Tuning an antibody Fv against a BamE domain protein

The surface this antibody covers is a stretch of β-strands and loops, crowded with glutamates and aspartates around a patch of aromatic side chains and valines. It belongs to an outer membrane protein assembly factor BamE domain-containing protein from Gammaproteobacteria. None of these binders has been made or assayed; structures and binding effects alike are computed.

Target: MNIYPKVGIDNIQLGMNRRQVTDILGEPLEINTEKGDVEWVYTQNLELSFQREDLYLLGVITIGCKSARLYSKRIIGCNEGELTNIFPFLSLEDDFEEFGKDYVSQEKELSVWVTDGNVTNVSIFPEYDSTGEIPIWPKLSTVQI

Starting Fv: VH: EVKLLESGPGLVQPSQTLSLTCTVSGFLAYRTTVSWVRQPPGKGLEWIAAIYYSGETEYNSALKSRLSINRDTSKSQVFLKMNSLQTEDTAIYFCTRKNKHGKIPYWGPGTMVTVSS VL: DIQMTQSPPSLSASLGDKVTITCQASQDITNQLAWYQQKPGKAPRQLIRYASRLALGTPSRFSGSGSGRDFSFSISNVASEDIASYYCLQSGGEDTFGAGTKLEIK

Backbone model:
């Protein structure tokens, strides 16, 4: 599985609607809702978020799959001591003590979660406009003109 | 550095209006729901109000007539006002941020508000 | 609106015990329930969402279950760092916390 910041993973893109996702991945194992916001859970620790305020377009992809690669490098299970050497665009955003740490790149719109000294999850987000509020969804495969 | 910080008056008198500010910073700060929760000394938690990143608001129905929540996205600030303060409104007031993907629940340290003559 | 009944109000345990806390909603809330931990003098933090899913970084000794109206939260292998108050929060309607459970270690 390849992670493409601001765009998606292999065949799933940020900005897809739920039908487009099910056409590719099939039905999720779990569907969770909270105040109208929707989270889909798939196998191999894949979670997809469809927020009401984004008109239920895919706005967050969270990846915990051990085979996941970011810029052709494995990232899940990466040791924290090596993390910023391998991925120099990451910096520590938050330290939640025994619950873990969040490393982020604002430029790349991604978050990397560390638990017990090892990466457990990566989350990717779309580009946002200059206000930081409105997603700029990546283009799907374009029809040639 | 602190990602949510409450600021307020500390001591206020009954019948006055409480004005609280939550300053939000960090990754995706503008793409989050901000809520206010209070805790009277030695007691439990009480949700008060929320403002969604769209600007939609939600209020505790028991307090709604006394509350307003607003924001200034240019300053990354959320404001809570509570009218007609009473001694029962004495509490620590927290702002909290709901992460868009539920990944990182984040709470400010809280600010103590004492309502006393 | 939806009321939450949390039990017990306090709980005393030995290190290594398993403890269980319950919350009951006055209406069906599906799985729209979270569990929070508040250590003394600290702000609360979320441990569990959707009744049973661990928040990122939550140790596996914490667990939650239930749906509808009846929910439980368990700590297996209680450790000294688990001394805290625990609250459920329902979001099936207007956000409402349970009254809390204070956990102490003997």
């Amino acid at each position: 599985m390849n992670i493409y910041p601001k765009v998606g993973i292999d065949n799933i893109q940020l900005g897809m609607n739920r039908r487009q996702v099910t056409d590719i991945l099939g039905e999720p194992l779990e569907i969770n809702t909270e105040k109208g916001d929707v989270e889909w859970v798939y196998t191999q620790n894949l979670e997809l978020s469809f927020q009401r305020e984004d008109l239920y377009l895919l706005g967050v992809i969270t990846i915990g799959c051990k085979s996941a690669r970011l810029y052709s490098k494995r990232i899940i299970g990466c040791n924290e001591g090596e993390l910023t050497n391998i991925f120099p665009f990451l910096s520590l955003e938050d330290d939640f003590e025994e619950f873990g740490k969040d490393y982020v790149s604002q430029e790349k719109e991604l978050s990397v979660w560390v638990t017990d000294g090892n990466v457990t999850n990566v989350s990717i987000f779309p580009e946002y406009d200059s206000t930081g509020e409105i997603p700029i969804w990546p283009k799907l495969s374009t029809v040639q003109i | 550095e602190v990602k949510l910080l409450e600021s307020g008056p500390g001591l206020v008198q009954p019948s006055q209006t409480l004005s609280l500010t939550c300053t939000v910073s960090g990754f995706l700060a503008y793409r989050t729901t901000v809520s206010w929760v209070r805790q009277p000394p030695g007691k439990g938690l009480e949700w008060i109000a929320a403002i969604y990143y769209s600007g939609e608001t939600e209020y505790n129905s028991a307090l709604k007539s006394r509350l307003s929540i607003n924001r200034d996205t240019s300053k990354s600030q959320v404001f809570l006002k509570m009218n007609s303060l009473q001694t029962e409104d004495t509490a620590i007031y927290f702002c909290t941020r709901k992460n868009k993907h539920g990944k990182i629940p984040y709470w400010g340290p809280g600010t103590m508000v004492t309502v006393s003559s | 609106d939806i009321q939450m009944t949390q039990s017990p109000p306090s709980l005393s345990a030995s290190l290594g015990d398993k403890v269980t806390i319950t919350c009951q909603a006055s209406q069906d809330i599906t799985n729209q329930l979270a569990w929070y931990q508040q250590k003394p003098g600290k702000a609360p933090r979320q441990l569990i969402r959707y009744a049973s899913r661990l928040a990122l970084g939550t140790p596996s000794r914490f667990s939650g279950s239930g749906s509808g109206r009846d929910f439980s939260f368990s700590i297996s292998n209680v450790a000294s760092e688990d001394i805290a108050s625990y609250y459920c929060l329902q979001s099936g309607g207007e956000d409402t916390f349970g009254a809390g459970t204070k956990l102490e270690i003997k």

Binder residues carry HC or LC for the heavy or light chain, and all others belong to the target. Numbering runs sequentially along each chain, without an antibody scheme. Each variant is built on the template, the best design so far.

We begin with HC Y30K + HC I104N. HC Tyr30 grazes the loop from Thr131 to Glu133, while HC Ile104 rests on Phe96 and Trp113. For binding, the pair is predicted to be beneficial, and it enters the template. HC Lys30 still only grazes the loop, and HC Asn104 just reaches Trp113, so contacts don't explain the gain. Lysine may suit the acidic surroundings, but neither swap is isolated.

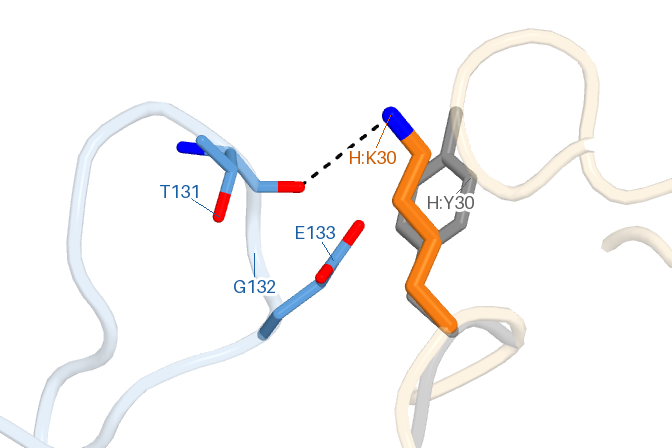
HC Y30K, with the old side chain gray, the new one orange, and target Thr131, Gly132 and Glu133 blue. Each close-up shows one of several predicted models, with close polar atoms joined by dashes; the text follows the consensus of the predictions, so the two can differ.

HC H101N replaces a CDR-H3 histidine that brushes Gln51, Val60 and Phe125. The variant is predicted to bind about as well, so the template stays. HC Asn101 settles against Trp113, and nearby HC lysines trade salt bridges, perhaps with no net benefit.

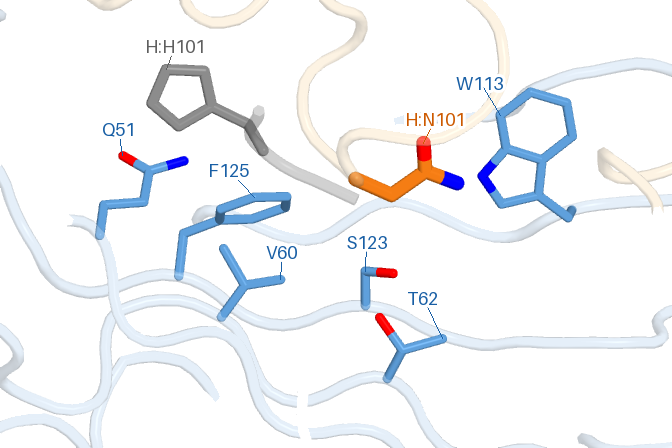
HC H101N among target Gln51, Val60, Trp113 and Phe125.

LC S91T adds a methyl group to a CDR-L3 serine that skims Glu34 and Lys35. With this swap, the Fv is expected to bind better, and it is kept. LC Thr91 packs against Glu34 and hydrogen-bonds to it, while LC Gln32 gains hydrogen bonding to Thr33. The branched side chain probably holds its hydroxyl toward the carboxylate.

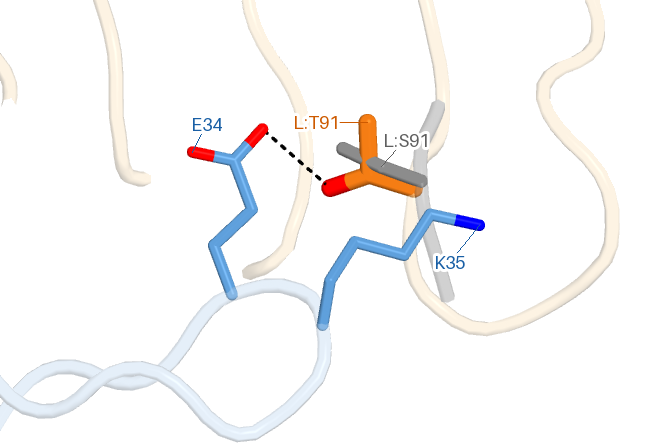
LC S91T beside target Glu34 and Lys35.

Next comes HC F27M + HC Y52Q. HC Phe27 makes a backbone hydrogen bond to Glu93 and lies against Val104, Gln106, Glu109, Leu110 and Phe125; HC Tyr52 leans on Glu53. The pair is computed to be inconsequential and is set aside. Both positions lose most or all of their contact, but new salt bridges, HC Arg97 to Asp94 and HC Lys100 to Glu109, may compensate.

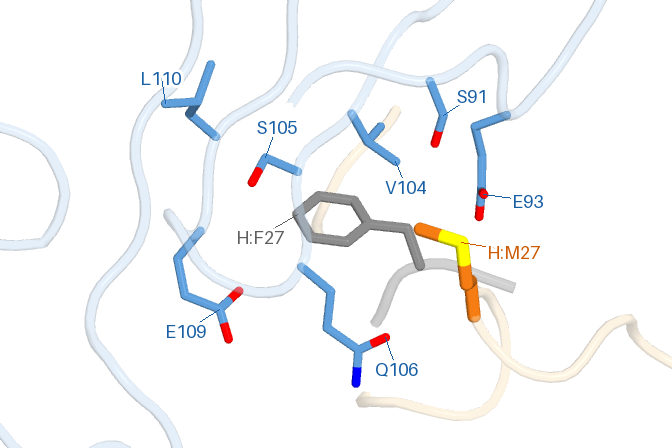
HC F27M with target Glu93, Val104, Gln106 and Glu109.

In HC Y53F + HC H101Y, the original tyrosine touches Glu53 and hydrogen-bonds to Asp54, and the histidine sits on Val60 and Phe125. The modelled variant binds about as well, leaving the template unchanged. HC Phe53 gives up the hydrogen bond but reaches Glu133, and HC Tyr101 adds Gln51. Extra packing may offset lost polar contact.

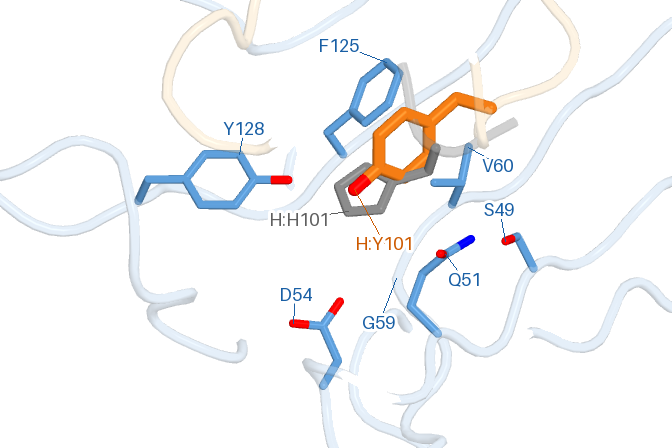
HC H101Y near target Gln51, Val60 and Phe125.

HC H101N + HC G102T changes that same histidine on Val60 and Phe125, along with a glycine that has no stable target partner. If both are made, binding is predicted to improve, and both join the template. HC Asn101 meets Phe125 and hydrogen-bonds to Tyr128, HC Thr102 lightly touches Asp102, Ser111 and Phe125, and HC Arg31 gains a salt bridge to Glu109. Since HC H101N alone is neutral on an earlier template, the threonine may help by shaping the loop, possibly together with the asparagine.

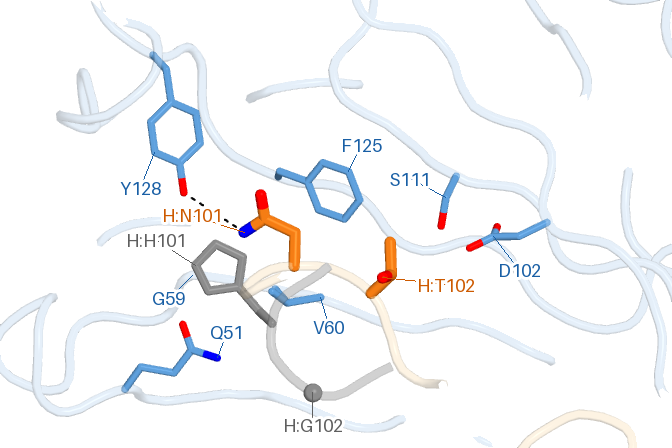
HC H101N + HC G102T with target Asp102, Ser111, Phe125 and Tyr128.

Now take HC R31Q + LC Y50F. HC Arg31 pairs with Glu109, lies along Tyr128 and hydrogen-bonds to the Gly132 backbone; LC Tyr50 covers Asn32, Thr33 and Glu39. The predicted effect is negligible, and neither is kept. HC Gln31 loses the salt bridge but retains Tyr128 and the backbone bond, which may be enough. LC Phe50 still covers Asn32 and Thr33.

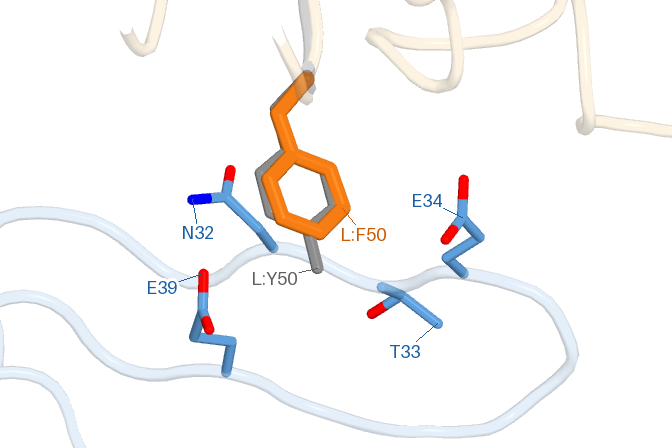
LC Y50F against target Asn32, Thr33, Glu34 and Glu39.

HC L28M + HC Y52F alters a leucine that contacts Glu93 and Val104, its backbone hydrogen-bonded to Glu93, and a tyrosine that now just reaches Lys35. This variant is predicted to bind worse and is dropped. HC Met28 moves onto Phe125, and HC Phe52 rests on Lys35. Losing the hold on Glu93 is a plausible cause, though either swap could be responsible.

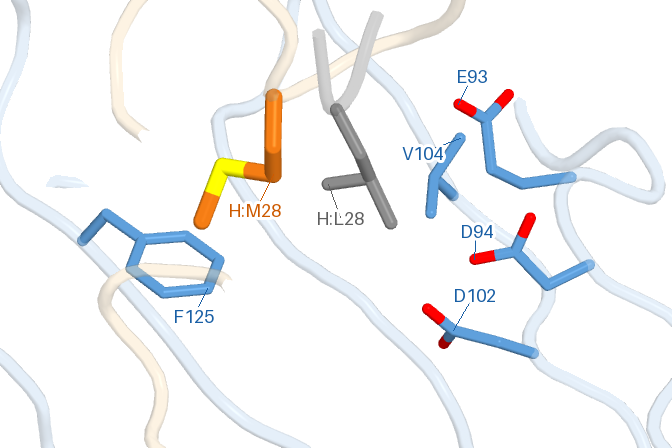
HC L28M with target Glu93, Val104 and Phe125.

HC R31S + LC L56I replaces the arginine spanning Glu109, Tyr128 and Gly132, and a CDR-L2 leucine on Trp113. With these swaps, the Fv is expected to bind worse, so the template stands. LC Ile56 keeps Trp113, but HC Ser31 touches only Glu133, and HC Asn101 loses its bond to Tyr128. Serine may be too short to do what glutamine does, although the isoleucine could contribute.

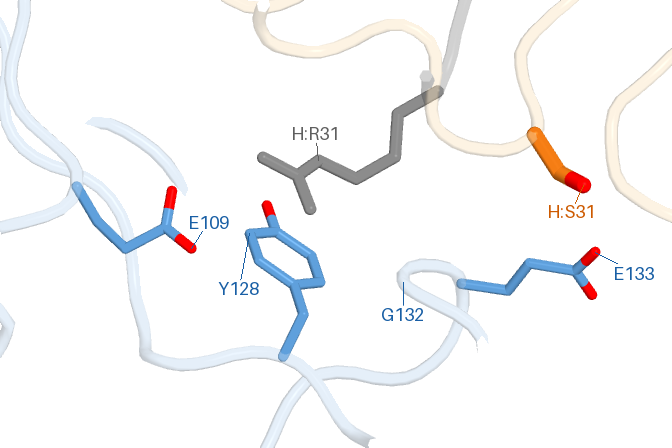
HC R31S with target Glu109, Tyr128, Gly132 and Glu133.

In HC F27L + HC R97L, the phenylalanine starts out on Val104, Gln106 and Glu109 with its backbone bonded to Glu93, and the arginine pairs with Asp94. The combination is computed to be harmful and is discarded. HC Leu27 keeps only Gln106, and HC Leu97 has no lasting contact. Because methionine at HC 27 also sheds contacts yet is tolerated, the lost salt bridge is the likelier cause.

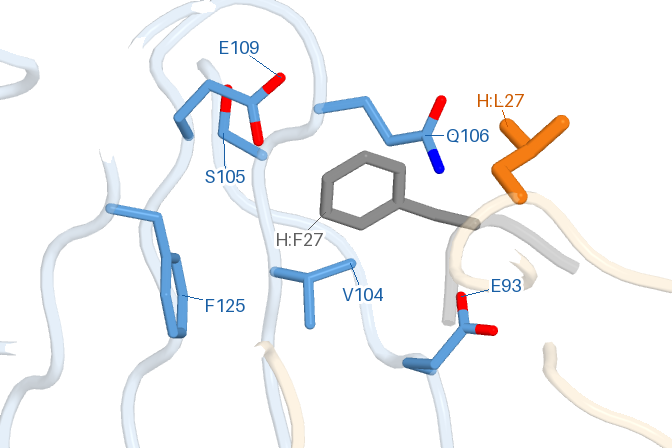
HC F27L beside target Glu93, Val104, Gln106 and Glu109.

LC Y50F alone removes the hydroxyl from the CDR-L2 ring over Asn32, Thr33 and Glu39. The variant is predicted to bind about as well and is not retained. LC Phe50 holds those contacts and adds Glu34, suggesting that the ring does the work.

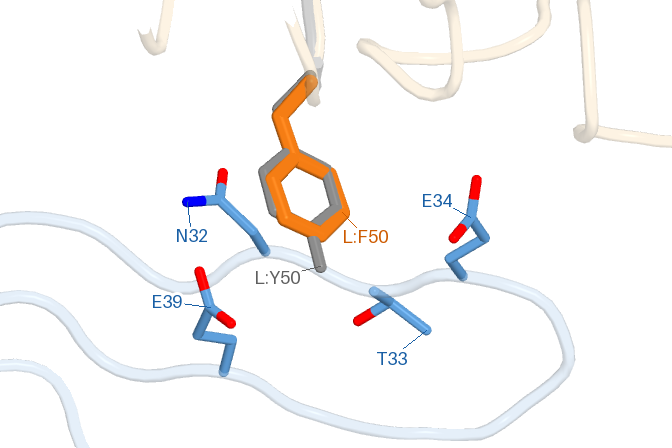
LC Y50F with target Asn32, Thr33, Glu34 and Glu39.

HC L28T + HC Y53F changes the leucine on Glu93 and Val104 and the tyrosine on Glu53. If both are made, the modelled Fv binds equally well, and the template stays. HC Thr28 loses Val104 but keeps the backbone bond to Glu93 and adds one from its hydroxyl, plausibly an even trade. HC Phe53 remains against Glu53.

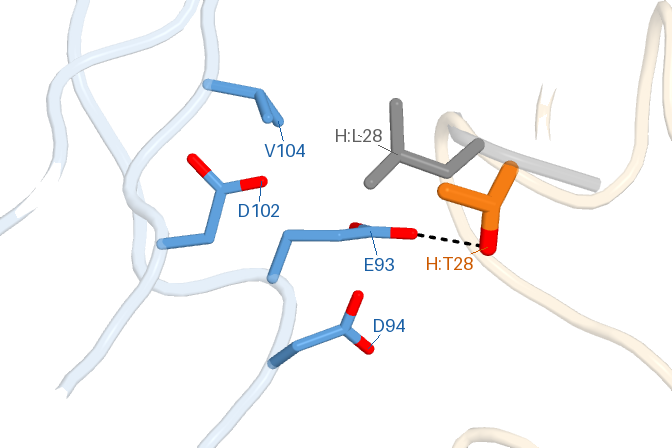
HC L28T near target Glu93, Asp94 and Val104.

HC L28T + LC D95N replaces that leucine again, along with a CDR-L3 aspartate salt-bridged to Lys35. For predicted binding this is inconsequential, and neither swap carries forward. HC Thr28 holds Glu93 as before, and LC Asn95 hydrogen-bonds to Lys35, so the charge appears dispensable.

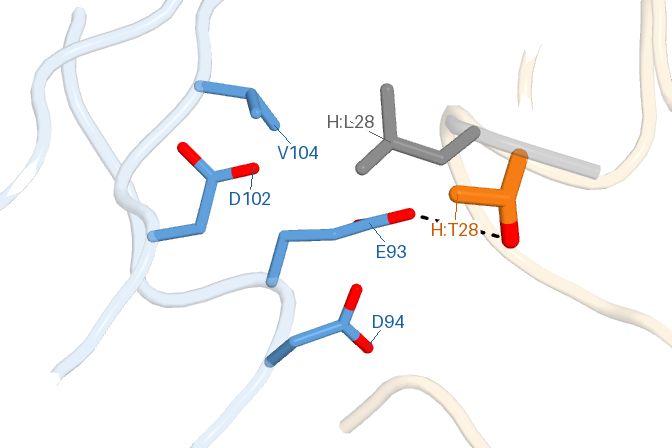
HC L28T with target Glu93, Asp94, Asp102 and Val104.

HC G26P + LC D95V involves a glycine that skims Glu93 and the same aspartate on Lys35. The variant is computed to bind about as well, so the template holds. HC Pro26 makes no stable contact, and LC Val95 only brushes Lys35. That salt bridge may be worth little because water competes for both charges.

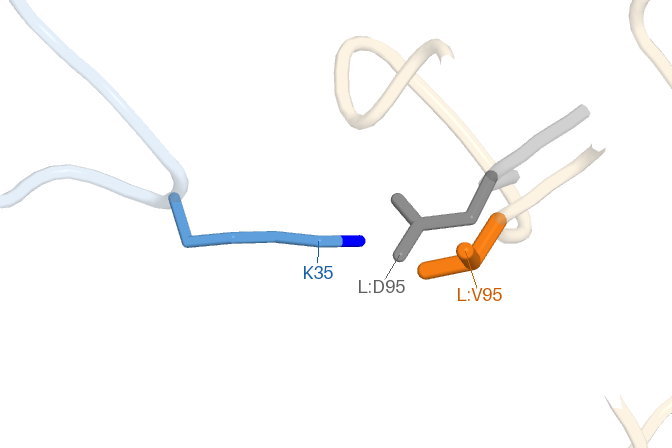
LC D95V beside target Lys35.

In HC E58F + LC N31H, the glutamate grazes Lys35 and the CDR-L1 asparagine hydrogen-bonds to Asn32. With both swaps, the Fv is expected to bind equally well, and neither is adopted. HC Phe58 finds no partner, while LC His31 lies on Asn32 and bonds to the Thr33 backbone, apparently a comparable arrangement.

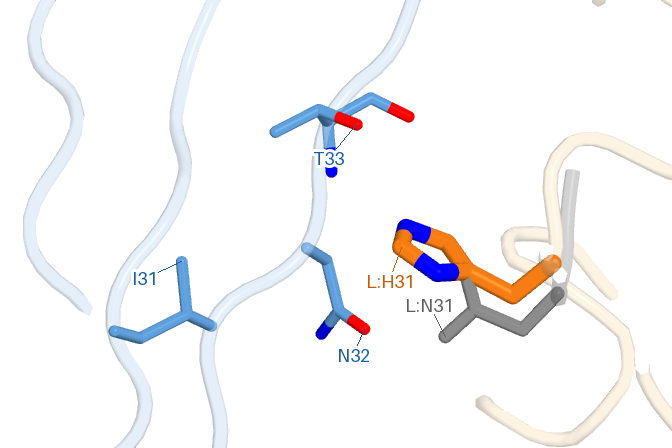
LC N31H with target Ile31, Asn32 and Thr33.

HC S54A removes the hydroxyl from a CDR-H2 serine in glancing contact with Glu53. The swap is predicted to make no real difference and is left out. HC Ala54 touches Glu53 just as lightly, so the hydroxyl probably contributes little in this template.

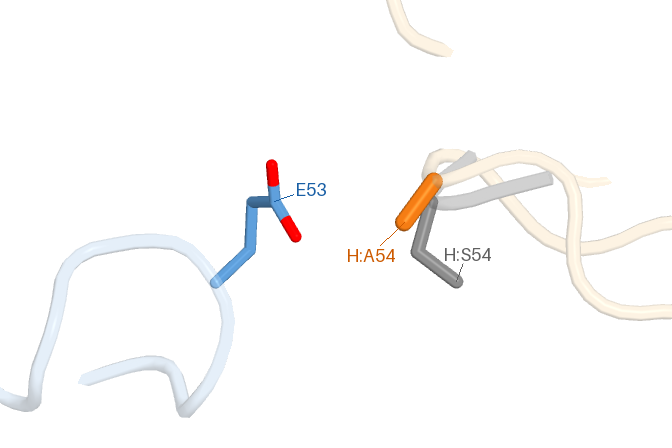
HC S54A beside target Glu53.

The best design carries HC Y30K + HC H101N + HC G102T + HC I104N + LC S91T. It is predicted to bind far better than the starting Fv, and its interface is modelled with confidence.

Final Fv: VH: EVKLLESGPGLVQPSQTLSLTCTVSGFLAKRTTVSWVRQPPGKGLEWIAAIYYSGETEYNSALKSRLSINRDTSKSQVFLKMNSLQTEDTAIYFCTRKNKNTKNPYWGPGTMVTVSS VL: DIQMTQSPPSLSASLGDKVTITCQASQDITNQLAWYQQKPGKAPRQLIRYASRLALGTPSRFSGSGSGRDFSFSISNVASEDIASYYCLQTGGEDTFGAGTKLEIK

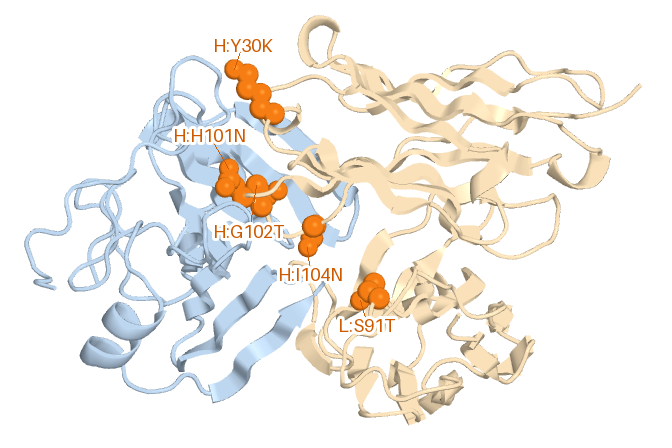
The final complex, with the target pale blue, the binder pale orange and the changed side chains as orange spheres.

The predictions favor a binder that meets this acidic surface with positive charge. HC Arg97 pairs with Asp94, HC Lys100 with Asp54, HC Lys103 and LC Arg49 with Glu39 and Glu47, and LC Arg53 with Glu30 and Glu47, while basic LC framework residues meet Glu97 and Glu98. The target's aromatics take nonpolar partners: HC Tyr106 on Phe96, LC Leu47 on Phe99 and LC Leu56 on Trp113. Most of these positions are never varied, so their importance is inferred from the structure.

The clearest preference is threonine at LC 91, against Glu34. HC Asn101 with HC Thr102, and HC Lys30 with HC Asn104, are favored as pairs. HC 31 seems to need a long polar side chain that reaches Tyr128 and Gly132, and HC 28 one that preserves the backbone bond to Glu93, as leucine and threonine do. Either aromatic tried serves at LC 50 and HC 53, and HC 54, HC 58 and LC 95 look permissive. On the evidence of paired swaps, the predictions argue against serine at HC 31, methionine at HC 28, and losing HC Arg97 together with the HC Phe27 ring.